# Substitutions in a minibinder against a MafI family immunity protein

The target is a MafI family immunity protein.

Target sequence: MINQRIYDFGRKFSGRLENSVIDGALNYIDYGESALAFEILCDHLLEHDVVLDSKEYDEIMELISHLGLDPERPPFIHLADLRI

Starting binder sequence: MSPKEREEAEEELLRKEVLTFIERMRRLVAYLRSQGSPNLDDLADQVADYIPILKAKLSKAENAEELKELIAEARNHLYAFLPKAKEIEREEQ

Computed backbone of the complex, before any changes:
Amino acid sequence: MINQRIYDFGRKFSGRLENSVIDGALNYIDYGESALAFEILCDHLLEHDVVLDSKEYDEIMELISHLGLDPERPPFIHLADLRI
Amino acid sequence: MSPKEREEAEEELLRKEVLTFIERMRRLVAYLRSQGSPNLDDLADQVADYIPILKAKLSKAENAEELKELIAEARNHLYAFLPKAKEIEREEQ
Repeated sequence: MINQRIYDFGRKFSGRLENSVIDGALNYIDYGESALAFEILCDHLLEHDVVLDSKEYDEIMELISHLGLDPERPPFIHLADLRI
Repeated sequence: MSPKEREEAEEELLRKEVLTFIERMRRLVAYLRSQGSPNLDDLADQVADYIPILKAKLSKAENAEELKELIAEARNHLYAFLPKAKEIEREEQ
């Protein structure tokens, strides 16, 4: 289920993002705004310069696809800069 | 939670999100002006000029749909400003 994947993905950043930042993004899922939740989470990854490994980057690209979002638009187009 | 209360709670989150973008832009202005570069100062002026426009739109927004559009607008502006800053810094440093 896509919502559980987004939630589980966001929780993986505990320790690299403050929990309140993660919670703020994931709260949108409860309002049926799962695409927005994911966009906001990615906005925070960029603002905090969170380093992404290959598996994390691949999961982002899969979630973009499942949510019908455009990988060539912000914030997604800039996430390659965070990749190790 | 009633449907109306739920809608109001979502709107409150969305307004907070626009405010988060405004704060990110304010930090960008402060950073750009601290660098001692006339070109970065010019960019800082462009960012600073947009902030009151965004604040005015926030005050006029009446529903979640308008707020989501405003978040997308703010995101697009921020991510237009950031690459310009990096380009200038790369050329000067």

All structures and changes in binding described here are computational predictions, not experimental observations.

## E10F

Binder E10, in helix 1, rests against target Y31 and lies near the similarly charged target E33. Replacing it with phenylalanine has a large positive predicted effect. F10 contacts target Y28, Y31 and E33, so the gain probably reflects both added aromatic packing and relief of charge repulsion. This variant becomes the reference, the design on which substitutions are made and against which they are judged.

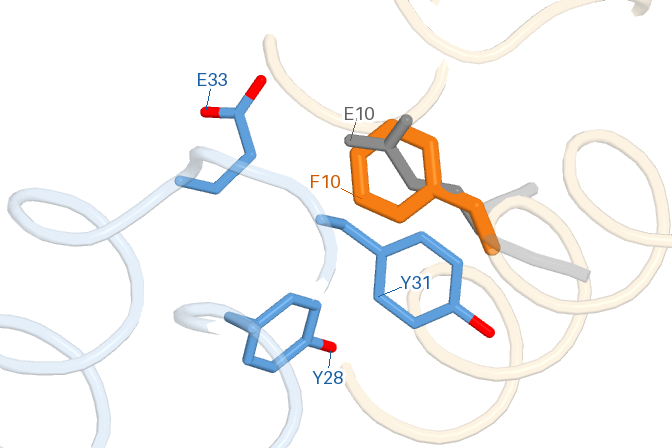
E10F with target Y28, Y31 and E33, showing the old side chain in gray, the new one in orange and target residues in blue. These views use one predicted model apiece and draw its polar contacts as dashes; a bond that most other predictions lack is treated as absent in the text.

## R6E, T20H and R75Y

Binder R6 hydrogen-bonds to the backbone of target D30 and contacts Y31, while binder T20 grazes target H44. Binder R75, in helix 3, forms salt bridges with target E39 and D43 and touches P74. The variant is a much poorer predicted binder, and the reference stands.

H20 gains a hydrogen bond to target E47, but E6 loses the one to D30. Y75 bonds to the backbone of target E39 and forms neither salt bridge. Removing two arginines from an acidic surface plausibly outweighs the new contacts.

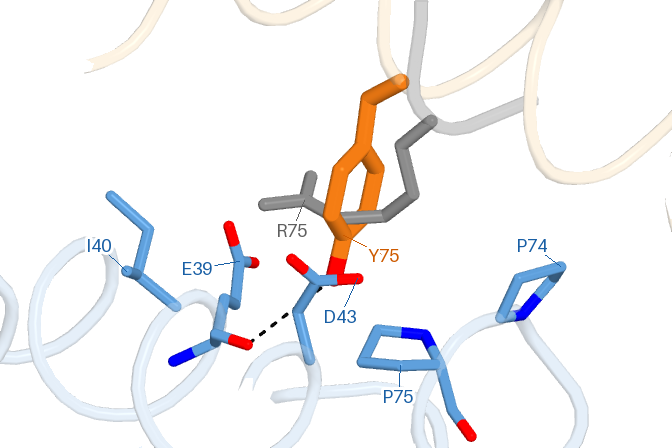
R75Y with target E39, I40, D43, P74 and P75.

## F21D, K68R and P83I

Binder F21 lies against target D43, K68 pairs with target E33 and touches L36, and P83 brushes target H78. The predicted effect of substituting all three is strongly negative, so none is kept.

R68 preserves the salt bridge but leaves target L36, and I83 settles against target H78. D21 puts a carboxylate beside target D43, a likely source of repulsion, although its share of the loss is not isolated.

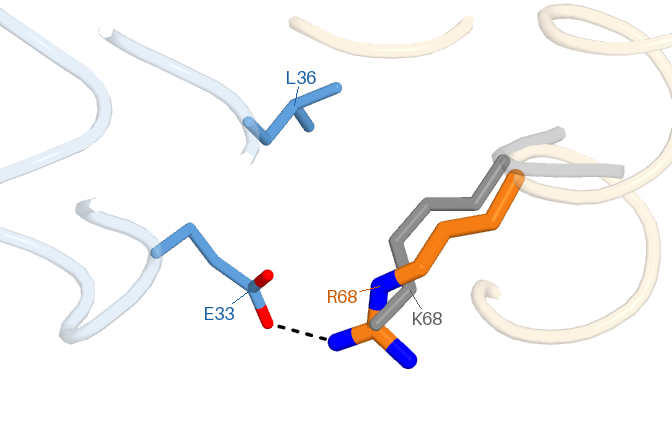
K68R with target E33 and L36.

## L13F, E17I and I71V

Binder L13 contacts target Y28 and Y31, with a backbone hydrogen bond to Y28. Binder E17 also bonds to Y28 and rests on target I40, which binder I71 only just reaches. Together these substitutions give a much poorer predicted binder and are dropped.

F13 contacts target G24, Y28 and I40 but not Y31, I17 retains only I40, and V71 has no lasting partner. Both hydrogen bonds to target Y28 disappear, as does the bond from binder R6 to target D30. The rearranged packing apparently cannot compensate.

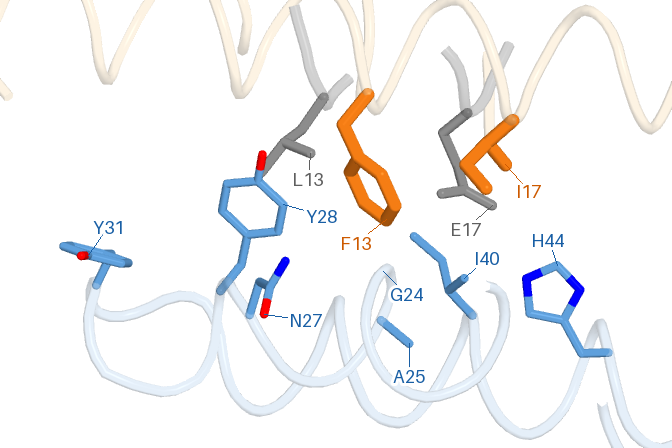
L13F and E17I with target residues including G24, Y28, Y31 and I40.

## A9E

Binder A9 makes only marginal contact with target Y31. The predicted effect of glutamate here is neutral, and the reference keeps alanine. E9 does form a hydrogen bond to Y31, but this may be worth little more than the bonds to water that it replaces.

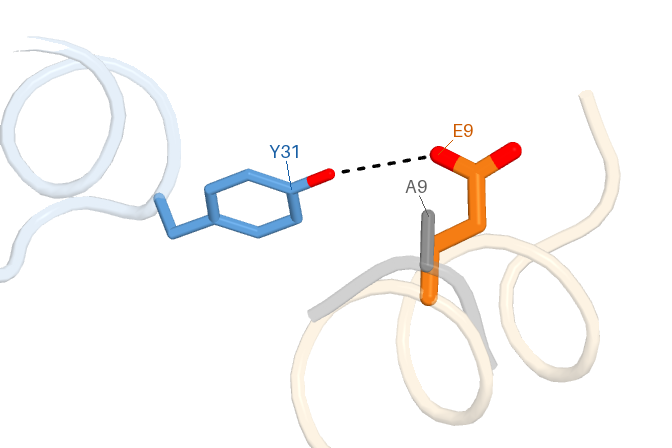
A9E beside target Y31.

## R24E and R75V

Binder R24 leans on target E47, and R75 bridges target E39 and D43. The predicted effect is negative, leaving the reference unchanged. E24 still touches target E47 but brings like charge near it and D43, while V75 scarcely reaches the target. The cost is probably electrostatic, since an acidic patch loses two positive neighbours and gains a negative one.

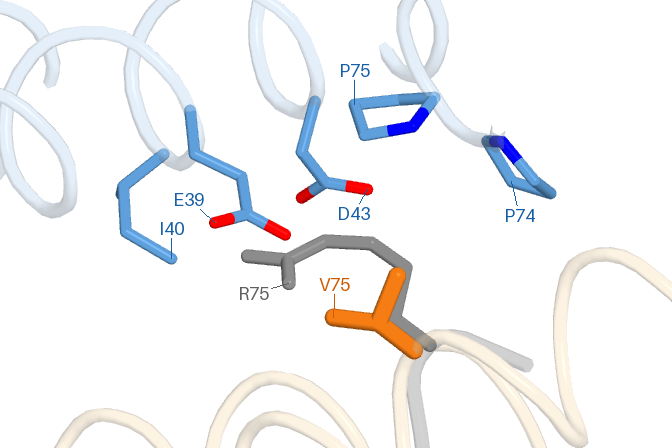
R75V with target E39, I40, D43, P74 and P75.

## A9L

Leucine replaces binder A9, which skims target Y31. Predicted binding is about the same, and the substitution is not retained. L9 engages Y31 no more than alanine does, suggesting that this position is too peripheral for extra bulk to matter.

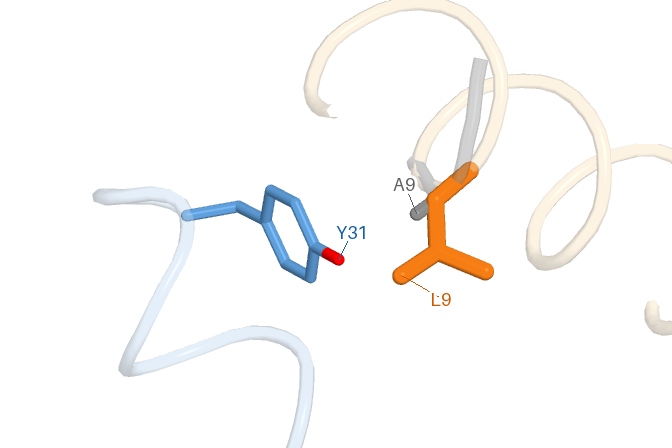
A9L beside target Y31.

## R6E, E17F and R24N

In the reference, R6 bonds to the backbone of target D30, E17 bonds to target Y28, and R24 contacts target E47. This variant is a far poorer predicted binder and is set aside.

F17 spreads across target I40, D43 and H44, while E6 and N24 remain against target Y31 and E47, respectively. The loss of both hydrogen bonds and a more negative overall charge may each contribute.

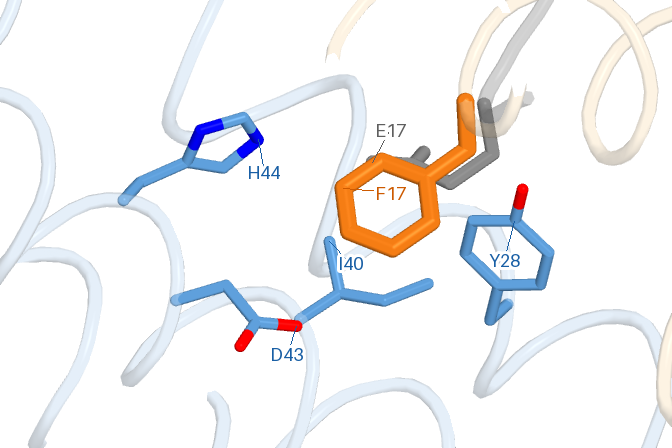
E17F with target Y28, I40, D43 and H44.

## R75H

Histidine replaces binder R75, the partner of target E39, D43 and P74. The predicted effect is negative, so arginine stays. H75 keeps only the P74 contact. Elsewhere, binder E17 loses its bond to target Y28 and binder K68 leaves target L36, while binder R24 picks up a salt bridge to D43.

This single substitution ties the loss to position 75. Histidine, shorter and mostly uncharged, seems unable to serve the two carboxylates as arginine does.

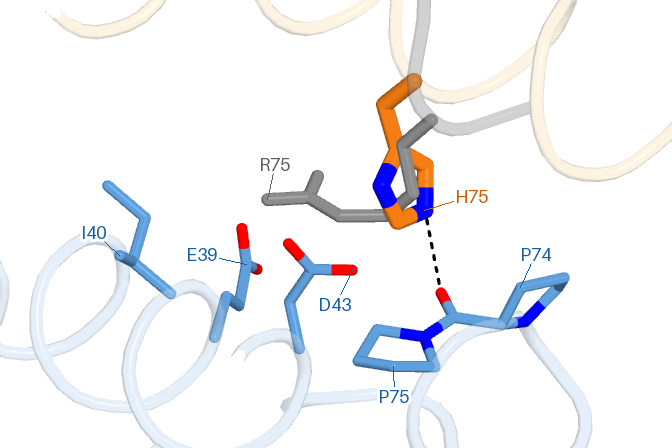
R75H with target E39, I40, D43, P74 and P75.

## R24K, R27Y and R75E

Binder R24 touches target E47, R27 forms a salt bridge with the same residue, and R75 pairs with target E39 and D43. Replacing the three arginines has a large negative predicted effect, and the reference holds.

K24 bridges target D43 and E47, but Y27 makes no persistent contact. E75 pairs with target R73 while sitting close to E39 and D43. The new salt bridges probably cannot offset this repulsion and the pairings lost.

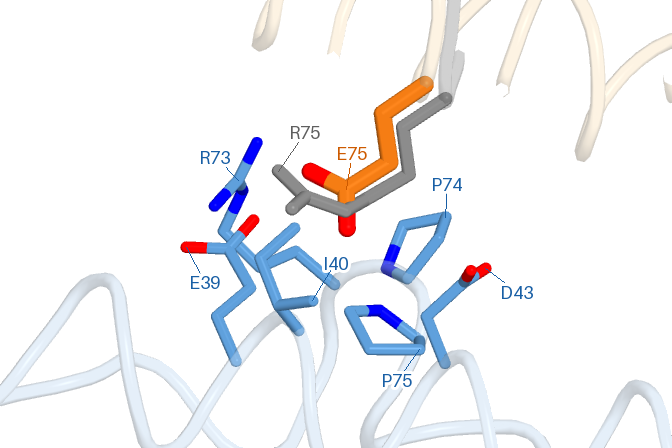
R75E with target residues including E39, D43 and R73.

## E17K and K68Y

Binder E17 bonds to target Y28 and touches I40, while binder K68 pairs with target E33 and touches L36. The resulting variant is a much poorer predicted binder and is not carried forward.

K17 trades the Y28 bond for a salt bridge to target D43, and Y68 retains only L36. Either lost polar contact could be responsible, and a new charge pair appears insufficient to replace them.

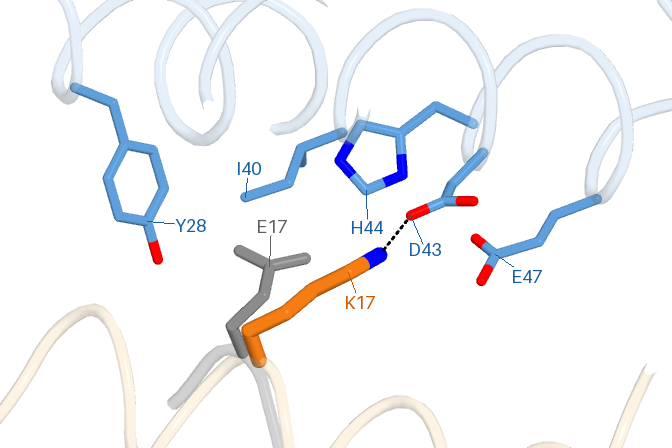
E17K with target Y28, I40, D43, H44 and E47.

## R24W and P83D

Binder R24 lies against target E47 without forming a salt bridge, and P83 lightly touches target H78. The predicted effect is positive, and both substitutions enter the reference.

W24 covers target D43, L46 and E47, whereas D83 remains at the fringe of H78. Binder E17 and Y79 also gain packing against target Y28 and D43, respectively. Broader coverage by tryptophan is a plausible explanation, but the two substitutions are not tested separately.

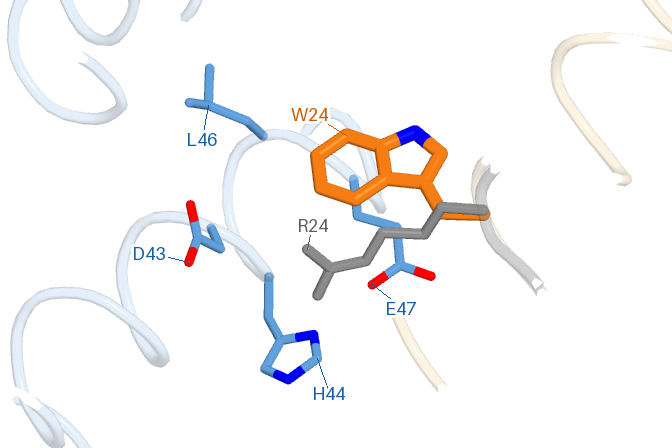
R24W with target D43, H44, L46 and E47.

## L13Y

Binder L13 now contacts target N27, Y28 and Y31, with its backbone hydrogen bond to Y28 intact. Tyrosine leaves predicted binding essentially unchanged, so leucine remains. Y13 preserves these contacts and adds a hydrogen bond to target N27, which seems to contribute little.

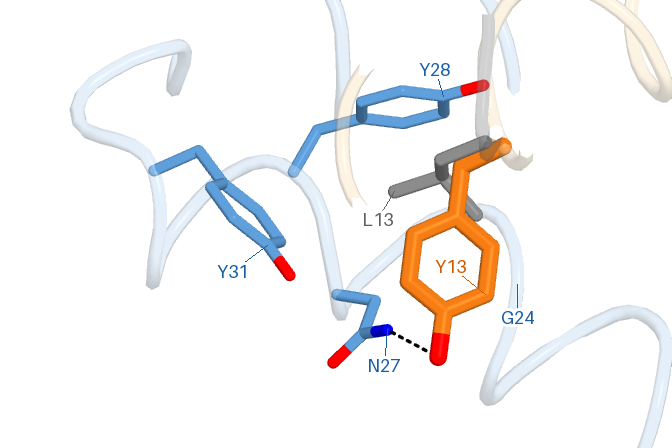
L13Y with target G24, N27, Y28 and Y31.

## W24H

Histidine replaces binder W24, which spans target D43, L46 and E47. The variant is a comparable predicted binder, and the reference keeps tryptophan. H24 touches only E47, which suggests that the wider footprint of tryptophan is dispensable. The contacts therefore do not fully explain the earlier gain from R24W and P83D.

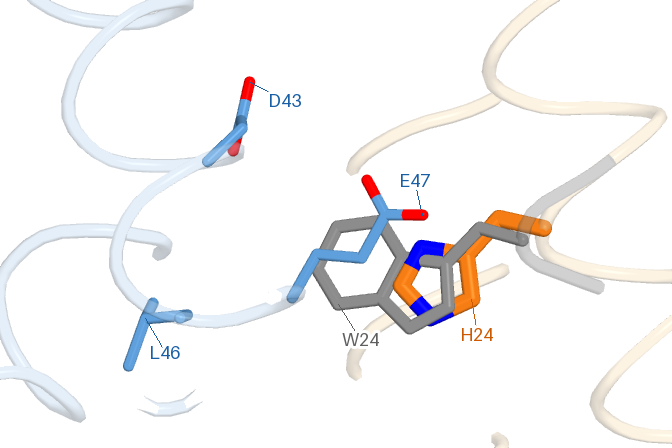
W24H with target D43, L46 and E47.

## F10A and F21R

Binder F10 sits among target Y28, Y31 and E33, and binder F21 rests on target D43. The predicted effect is strongly negative, and both phenylalanines stay.

A10 reaches only Y31, R21 forms a salt bridge with D43, and binder E17 loses its bond to Y28. Reduced aromatic packing at position 10 would fit the E10F result, though F21R may share the cost.

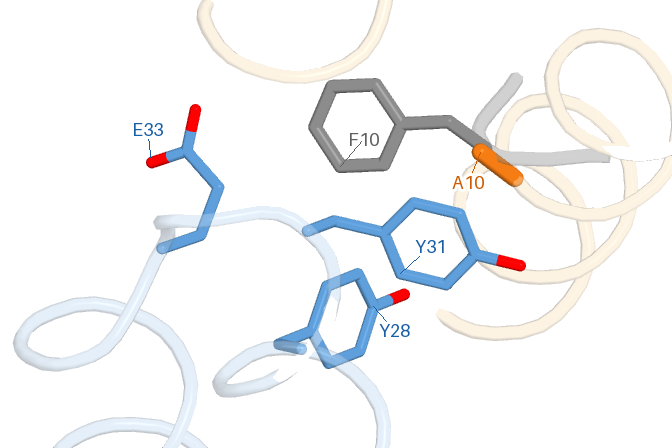
F10A with target Y28, Y31 and E33.

## E17T, W24M and L82K

Binder E17 bonds to target Y28 and touches I40, W24 covers target D43, L46 and E47, and binder L82 has no consistent target contact. The variant is a better predicted binder and becomes the reference.

T17 keeps the Y28 bond and I40 contact without a negative charge, M24 lies against target H44 and E47, and K82 adds a salt bridge to E47. Binder L14 also gains a backbone hydrogen bond to Y28. A better charge match is a likely reason, although no single substitution can be credited.

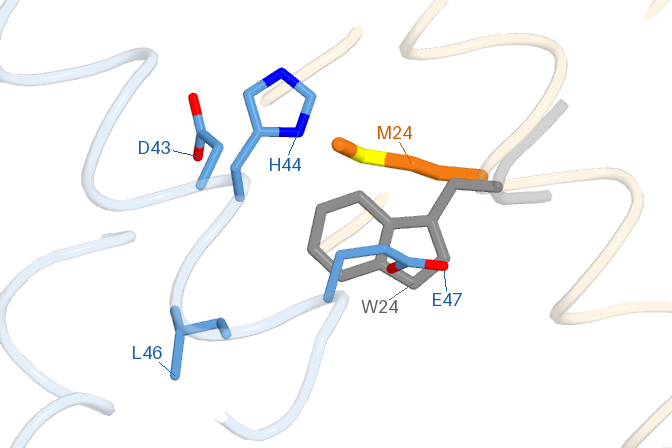
W24M with target D43, H44, L46 and E47.

## The best design

The best design carries E10F, E17T, R24M, L82K and P83D relative to the start. It is a far better predicted binder than the starting design, and its interface is modelled with confidence.

Final binder sequence: MSPKEREEAFEELLRKTVLTFIEMMRRLVAYLRSQGSPNLDDLADQVADYIPILKAKLSKAENAEELKELIAEARNHLYAFKDKAKEIEREEQ

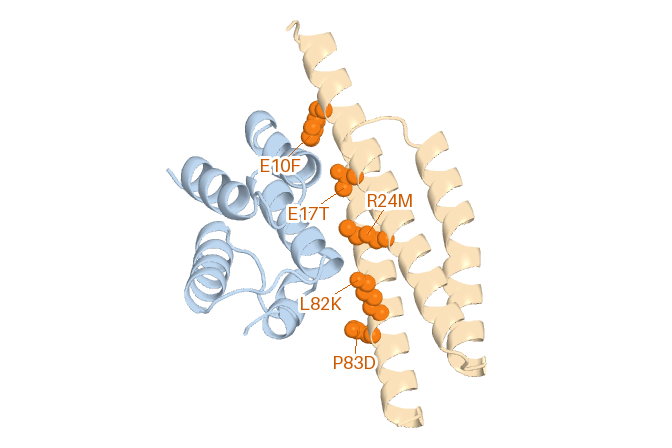
The final complex, with the target in pale blue, the binder in pale orange and side chains that differ from the start as orange spheres.

## What the target wants from a binder

Around target Y28 and Y31, the predictions favor an aromatic side chain at binder position 10, the only site where a lone substitution gives a large gain. Binder R6, L13 and L14 surround it, with tyrosine tolerated at 13. Position 17 appears best served by a side chain that hydrogen-bonds to target Y28 while touching I40, as threonine and glutamate do. Neither substitution at position 9 makes a difference.

Across the acidic surface, the predictions favor arginine at binder position 75, facing target E39 and D43. The best design also pairs R27 and K82 with target E47, K68 with target E33, and K86 with target D81. Uncharged binder residues fill the space between them: F21, a methionine, tryptophan or histidine at 24, and Y79, which bonds to target D43 and lies against L46, P74, P75 and H78. Y79 and K86 are never varied, so their roles rest on the modelled structure alone.

The predictions favor avoiding acidic side chains at binder positions 10, 21, 24 and 75, and preserving the hydrogen bonds to target Y28 and D30, although much of this evidence comes from combined substitutions. An extra hydrogen bond or salt bridge does not ensure better predicted binding, especially when existing contacts are given up to make it.